Client: A tryptophan on a helix near the target's C-terminus stands out in this site. The target is a bacterial Nif11 domain-containing protein, and the binder is a 90-residue minibinder.

Target sequence: MTFQEYLKQIIPNIDDPKVQGIAKLAADKGFDNLTSAQKYTLETGISDFIMKKCPNCGEEISYEDMAIAIENGHCSYCEHKWQKMQAE

Starting binder: GSEEARRRAEEGYELSRRLYDEAMELLRRYGPRMSERERKVMTATAKQLRILADLFKRQKAMELAREFLEQAARYVREYRRTLERLEREA

Modelled complex:
Amino acid sequence: MTFQEYLKQIIPNIDDPKVQGIAKLAADKGFDNLTSAQKYTLETGISDFIMKKCPNCGEEISYEDMAIAIENGHCSYCEHKWQKMQAE
Amino acid sequence: GSEEARRRAEEGYELSRRLYDEAMELLRRYGPRMSERERKVMTATAKQLRILADLFKRQKAMELAREFLEQAARYVREYRRTLERLEREA
Repeated sequence: MTFQEYLKQIIPNIDDPKVQGIAKLAADKGFDNLTSAQKYTLETGISDFIMKKCPNCGEEISYEDMAIAIENGHCSYCEHKWQKMQAE
Repeated sequence: GSEEARRRAEEGYELSRRLYDEAMELLRRYGPRMSERERKVMTATAKQLRILADLFKRQKAMELAREFLEQAARYVREYRRTLERLEREA
């Protein structure tokens, strides 16, 4: 999953109309086609949807797993271990 | 053997409980300064610590539980240091 695809996924949950509008533009035309001011506004406005590293193991989190990882408090690998631990 | 297992369980239980209390105190004291994502992650960590305490009390899956406990300890204590530093600089 690319950043652009992830933006499409989170757009409905963005509360600030300015940030949401810029996210829609980026999802349609690409992040690199934004002005510098738009890039700054988008990156700061979506920071709550971004978790690059697992708080538990420190490994990078893919965009495919990122929304779920934020809700779980750890990456999918750590969630698998967590579920295995509880099933034992 | 089983005496060592009981000692490890007691230590894991007590640390899990202390870290749970610390995570809840961080949420109470610093919650308004945390982002929504940071609050979610610390809340998830607190829920995990409660489950870990129960696993140690029952002496279940203690090797994996200890791994998670150690990682949670690093996260909570490093984040506390970060929050306290920012508070002093504000």

How do they meet?

Consultant: That tryptophan is W82. With the target's M85, it forms a hydrophobic patch against binder helices 2 and 3, while the start of helix 2 reaches the target's acidic D48 and E71. All the structures and outcomes we discuss are computed, not measured.

Client: What does F68Y do, in binder helix 3?

Consultant: Predicted affinity falls sharply. F68 nestles among the target's N56, K81, W82 and M85, whereas the mutant has no reliable bound position. Tyrosine adds only a hydroxyl, which suggests that this pocket lacks either room or a partner for it.

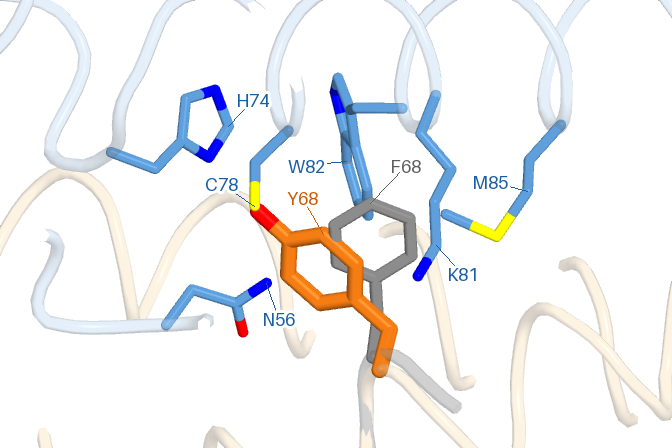
F68Y, with the old side chain in gray, the new one in orange, and target residues including N56, K81, W82 and M85 in blue. Here and below, any dashes link polar atoms that lie close in one sampled model; a bond that most other predictions lack is treated as absent in the text.

Client: And K40Y/A61L/A65V?

Consultant: It ranks far below the starting design. Binder K40, in helix 2, forms a salt bridge with target E71. Loop residue A61 rests on target M85, which A65 in helix 3 just grazes. The mutant's placement is uncertain, and either the lost charge or the added bulk could be responsible.

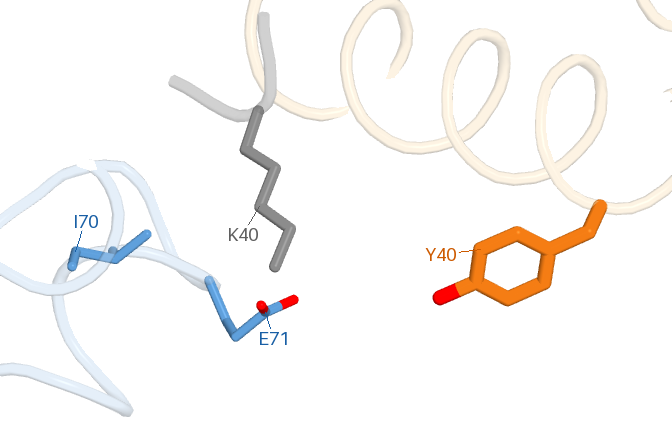
K40Y, overlaid on the earlier design's pose, beside target I70 and E71.

Client: What about L64Q, in helix 3?

Consultant: The ranking is essentially unchanged. Glutamine lies against target M85 as leucine does, so this contact seems not to need a fully hydrophobic side chain. The starting sequence remains the working design.

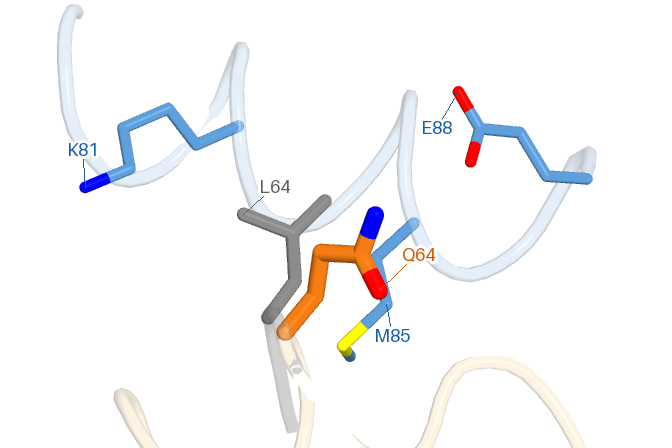
L64Q near target K81, M85 and E88.

Client: How does R37F/L52K/L55Y fare, all in helix 2?

Consultant: It underperforms badly in silico, with no dependable binding geometry. Binder R37 hydrogen-bonds to the backbone of target S47 and I50, which a phenylalanine side chain cannot do. Binder L52 covers target W82 and M85, and L55 also meets that methionine. A charge or a larger ring may suit this greasy patch poorly, but the three effects cannot be separated.

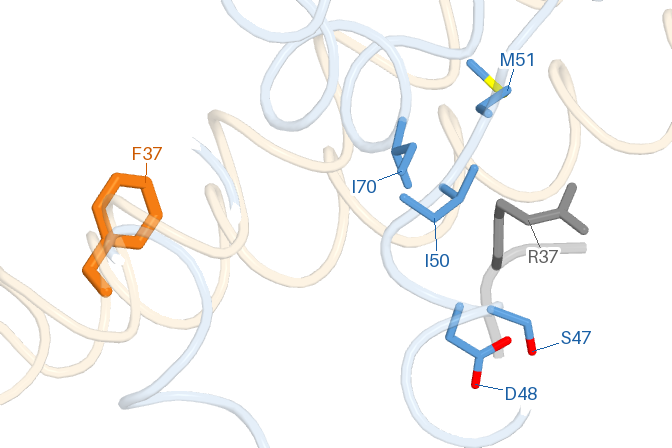
R37F, superimposed on the earlier design's pose, with target S47, D48, I50, M51 and I70.

Client: What happens with E36Y/K40H/A65S?

Consultant: This mutant is predicted to weaken binding greatly. It removes the like-charge pairing of binder E36 with target D48, but also gives up the lysine that pairs with target E71 and puts a polar group by target M85. No trustworthy complex emerges. Both mutants that replace K40 do poorly, hinting that the salt bridge matters, though neither isolates it.

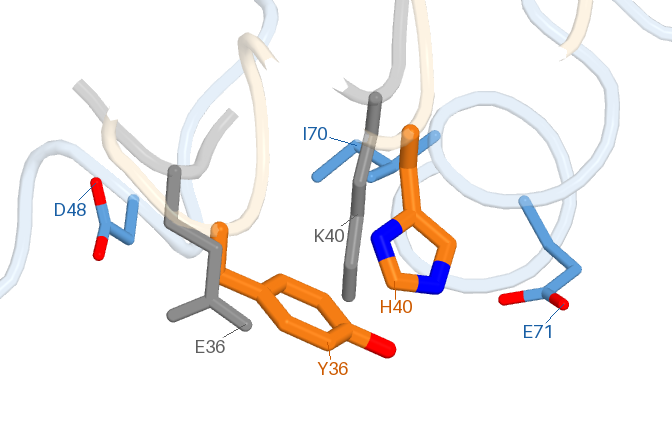
K40H and E36Y with target D48, I70 and E71.

Client: And Q48L, midway along helix 2?

Consultant: It ranks far lower. Binder Q48 hydrogen-bonds to the target's H74 and N72 backbone while leaning on W82. Leucine cannot make those bonds, which may be why the mutant finds no convincing position.

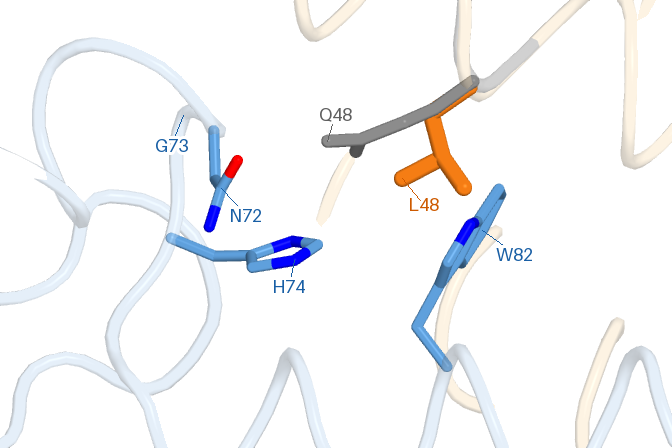
Q48L, laid over the earlier design's pose, with target N72, G73, H74 and W82.

Client: What of L64F/Q71L/Y75D, along helix 3?

Consultant: Predicted affinity drops steeply. In the working design, L64 touches target M85, Q71 hydrogen-bonds to target N56, and Y75 lies on target P55. The mutant cannot be placed with confidence. Added bulk, a lost hydrogen bond or the exchange of a ring for a charge could each contribute.

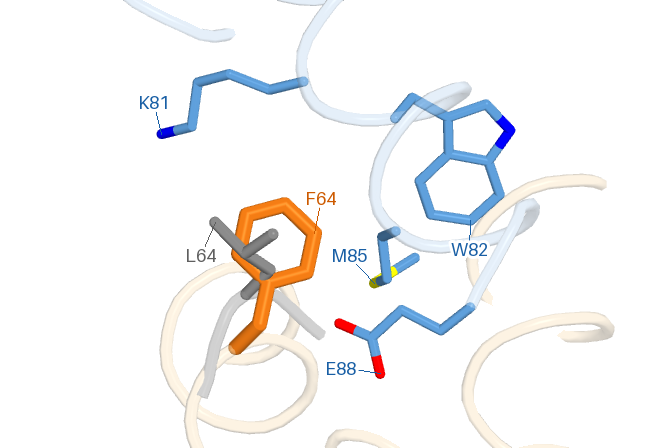
L64F beside target K81, W82, M85 and E88.

Client: How does F68H compare?

Consultant: It falls far behind in the ranking, and its bound arrangement is unresolved. Histidine keeps a flat ring but is smaller and more polar, probably a poor replacement for phenylalanine against target W82 and M85.

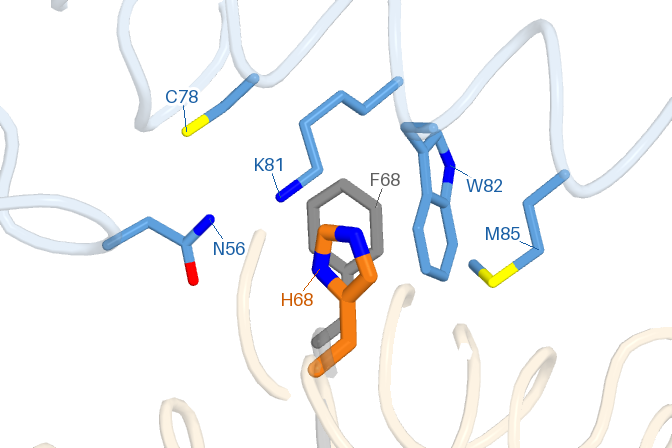
F68H among target N56, C78, K81, W82 and M85.

Client: What does A23V do, in helix 1?

Consultant: Predicted affinity rises, and this mutant becomes the working design. Neither alanine nor valine makes a lasting contact with the target, so the contacts do not explain the gain. Better packing within the binder is one possibility.

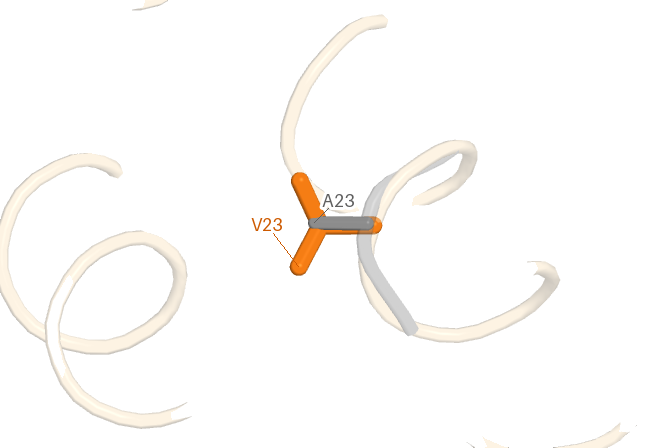
A23V, with no target residue close enough to be drawn.

Client: And Q48R?

Consultant: It outperforms the working design in silico and is carried forward with A23V. Arginine keeps the hydrogen bond to the target's N72 backbone, adds one to the G73 backbone, and still lies on W82. It rests against target H74 instead of bonding to it, and a backbone hydrogen bond from binder E36 to target D48 disappears. A long side chain tipped with hydrogen-bond donors plausibly suits the backbone carbonyls here.

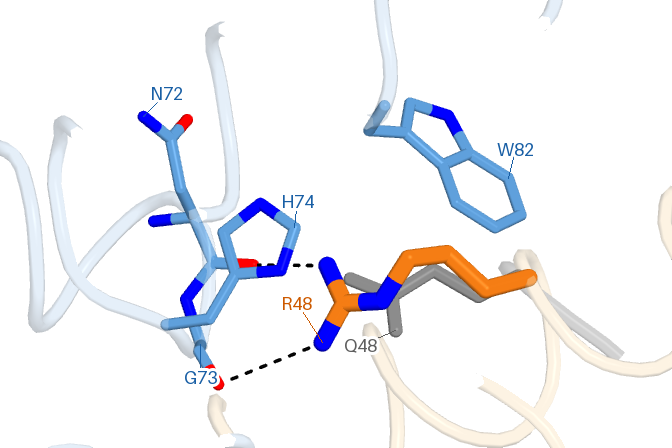
Q48R with target N72, G73, H74 and W82.

Client: Where does L64M/F68S/Y75W land?

Consultant: Far lower in the ranking, without a credible docked structure. Serine removes the ring that sits against target W82 and its neighbors, while the other substitutions alter the side chains on target M85 and P55. The single mutants at binder position 68 make F68S a suspect, but it is not isolated here.

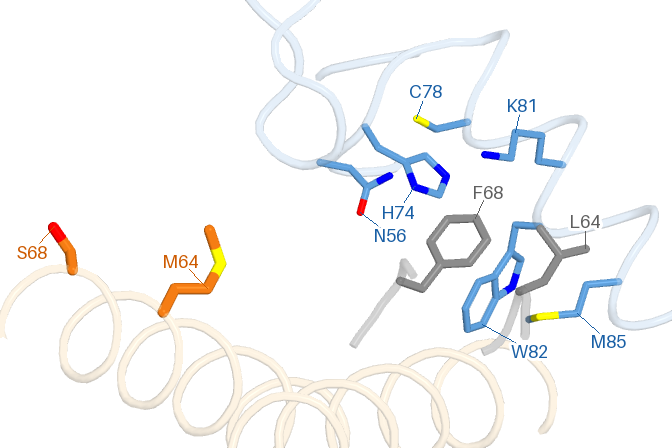
F68S and L64M, overlaid on the earlier design's pose, with target residues including N56, K81, W82 and M85.

Client: What about I51M/A65L/Q71E?

Consultant: It is predicted to weaken binding severely. Binder I51, in helix 2, contacts target W82, A65 skims target M85, and Q71 now simply rests on target N56. The mutant's contacts are too uncertain to read. Extra flexibility, crowding or the new negative charge might each be at fault.

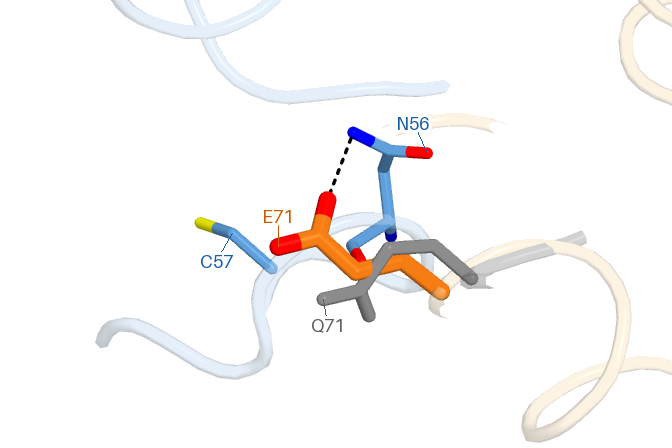
Q71E near target N56 and C57.

Client: And E36L/R37I/E70R?

Consultant: This mutant ranks higher, and all three substitutions join the working design. Binder L36 lies against target D48 without glutamate's like charge. I37 gives up arginine's hydrogen bonds but keeps its packing with target D48, M51 and I70 and extends it to I50. Binder position 70, in helix 3, has no steady target contact either way. Elsewhere, binder S35 loses its hydrogen bond to target D48, and K40 loses packing with target E71 while keeping the salt bridge. Less repulsion and more hydrophobic contact may outweigh those losses, though no single substitution can take the credit.

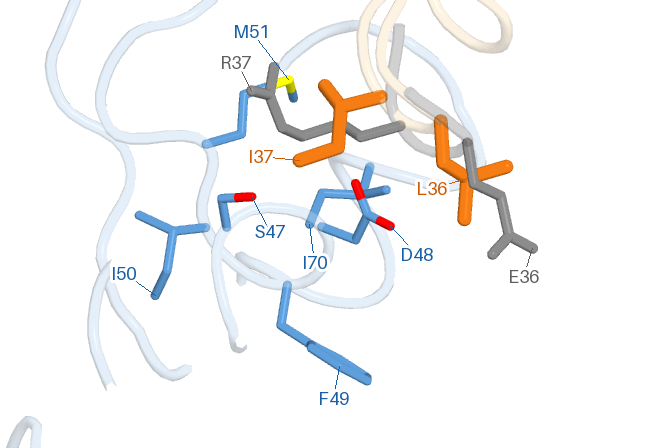
R37I and E36L with target residues including D48, I50, M51 and I70.

Client: What does A61S do, in the loop between helices 2 and 3?

Consultant: Predicted affinity holds about level, so A61 stays. In the current working design, alanine touches target E88, whereas serine hydrogen-bonds to both E88 and the target's M85 backbone. Those bonds may merely replace ones made with water.

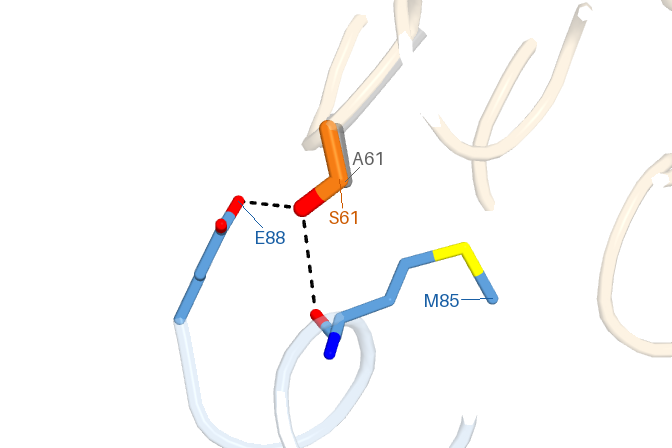
A61S beside target M85 and E88.

Client: How about R48L?

Consultant: It underperforms by a wide margin in silico and has no well-defined placement. Leucine cannot reproduce arginine's bonds to the backbone of target N72 and G73. Together with Q48L, this suggests that the position needs hydrogen-bond donors as well as contact with target W82.

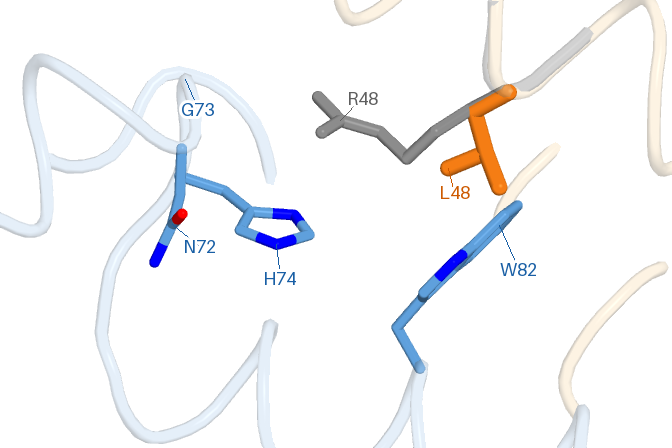
R48L, superimposed on the earlier design's pose, with target N72, G73, H74 and W82.

Client: And L64I?

Consultant: It ranks about the same, and L64 is retained. Isoleucine preserves the contact with target M85, although binder A61 no longer touches target E88. The branching of this side chain appears to matter little.

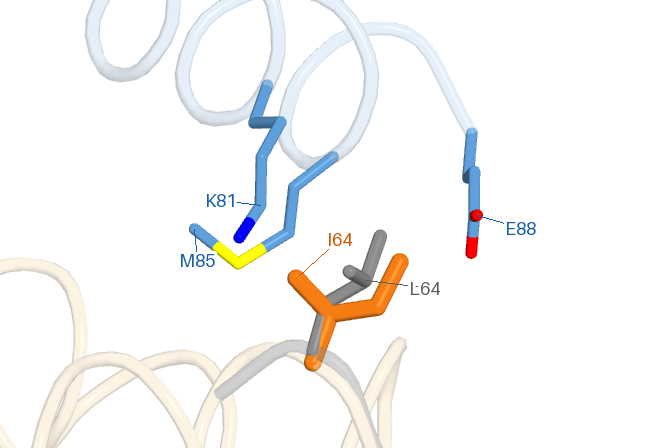
L64I near target K81, M85 and E88.

Client: What happens with F68W?

Consultant: Predicted affinity falls. Tryptophan keeps phenylalanine's partners and also reaches target H74 and C78. However, binder E67 loses its salt bridge with target K81, and R48 trades its bond to the target's G73 backbone for one to H74. The larger ring seems to gain contact at its neighbors' expense.

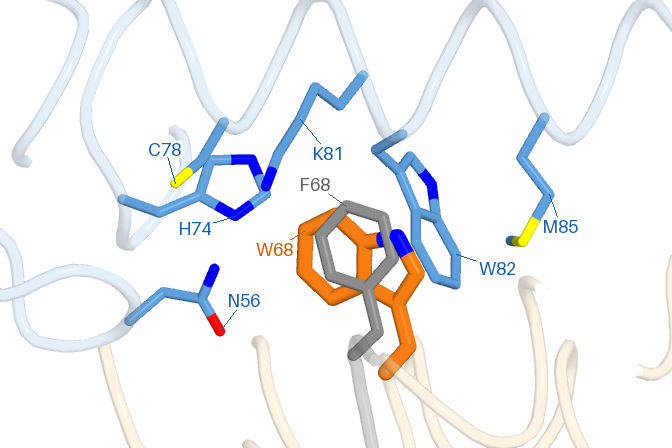
F68W among target N56, H74, C78, K81, W82 and M85.

Client: And F68L?

Consultant: It ranks far lower. Leucine still meets target W82 and M85 but loses N56 and K81. Binder R48 leaves the backbone of target N72 and G73 for N56, I37 loses target I50, and A44 picks up target G73. Leucine probably underfills the pocket, letting the wider interface shift.

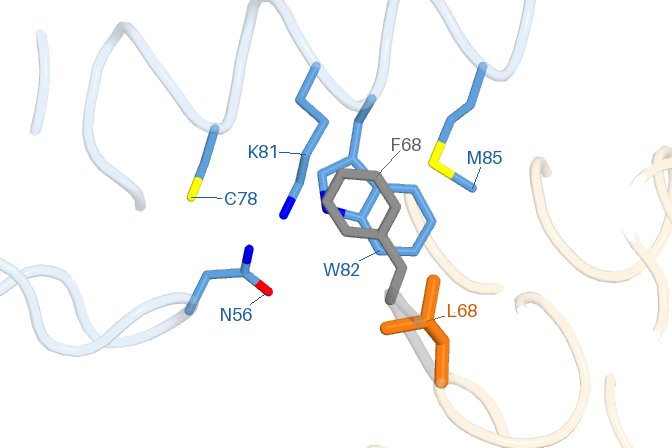
F68L among target N56, C78, K81, W82 and M85.

Client: What does L64S do?

Consultant: Predicted binding barely changes, so the working design stands. Serine still touches target M85 and adds a hydrogen bond to target E88, against which binder M62 replaces A61. As with A61S, a new bond to this terminal residue brings no clear benefit.

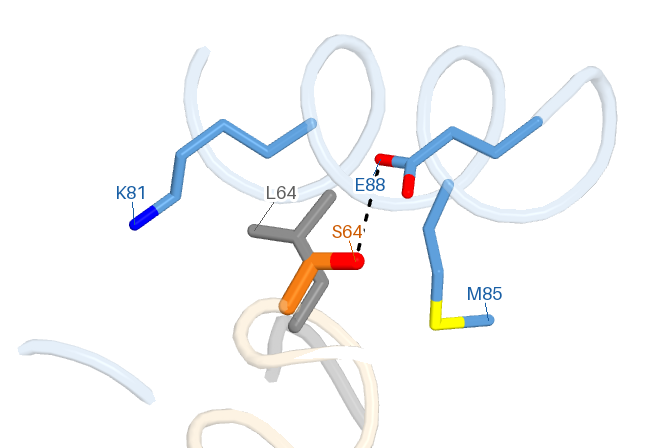
L64S with target K81, M85 and E88.

Client: Which design comes out best overall?

Consultant: The one carrying A23V/E36L/R37I/Q48R/E70R. It ranks far above the start, and its interface is predicted with confidence.

Final binder: GSEEARRRAEEGYELSRRLYDEVMELLRRYGPRMSLIERKVMTATAKRLRILADLFKRQKAMELAREFLRQAARYVREYRRTLERLEREA

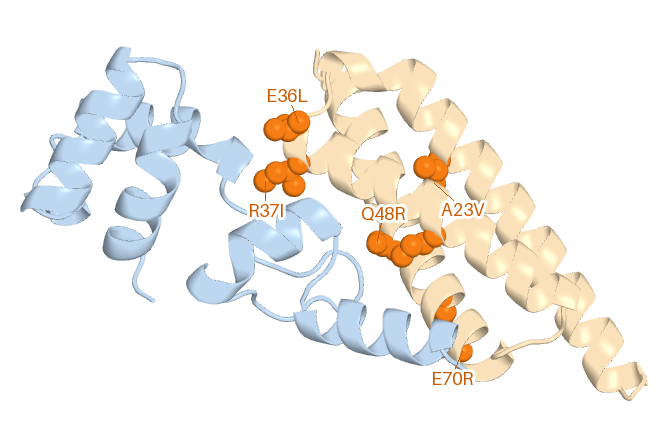
The whole final complex, with the target in pale blue, the binder in pale orange, and side chains that differ from the start as orange spheres.

Client: So what does this target want from a binder?

Consultant: The clearest preferences are at binder positions 68 and 48. At 68, the predictions favor phenylalanine, fitted against target N56, K81, W82 and M85. At 48, they favor a long hydrogen-bond donor reaching the target's N72 and G73 backbone, with arginine ahead of glutamine.

Around these, the favored design keeps hydrophobic I51, L52 and L55 on the target's W82 and M85 patch, Q71 on target N56, and Y75 on target P55. Its K40 and E67 form salt bridges with target E71 and K81, respectively, and its aliphatic L36 and I37 cover the region around target D48. None of these is varied alone, so their individual worth is less certain. Valine is also favored at binder position 23, away from the interface.

Binder position 64 accepts leucine, isoleucine, glutamine or serine, and 61 takes alanine or serine. The predictions argue against leucine at 48 and against smaller, larger or more polar replacements for F68. They favor keeping the fit around target W82 intact over simply adding contacts.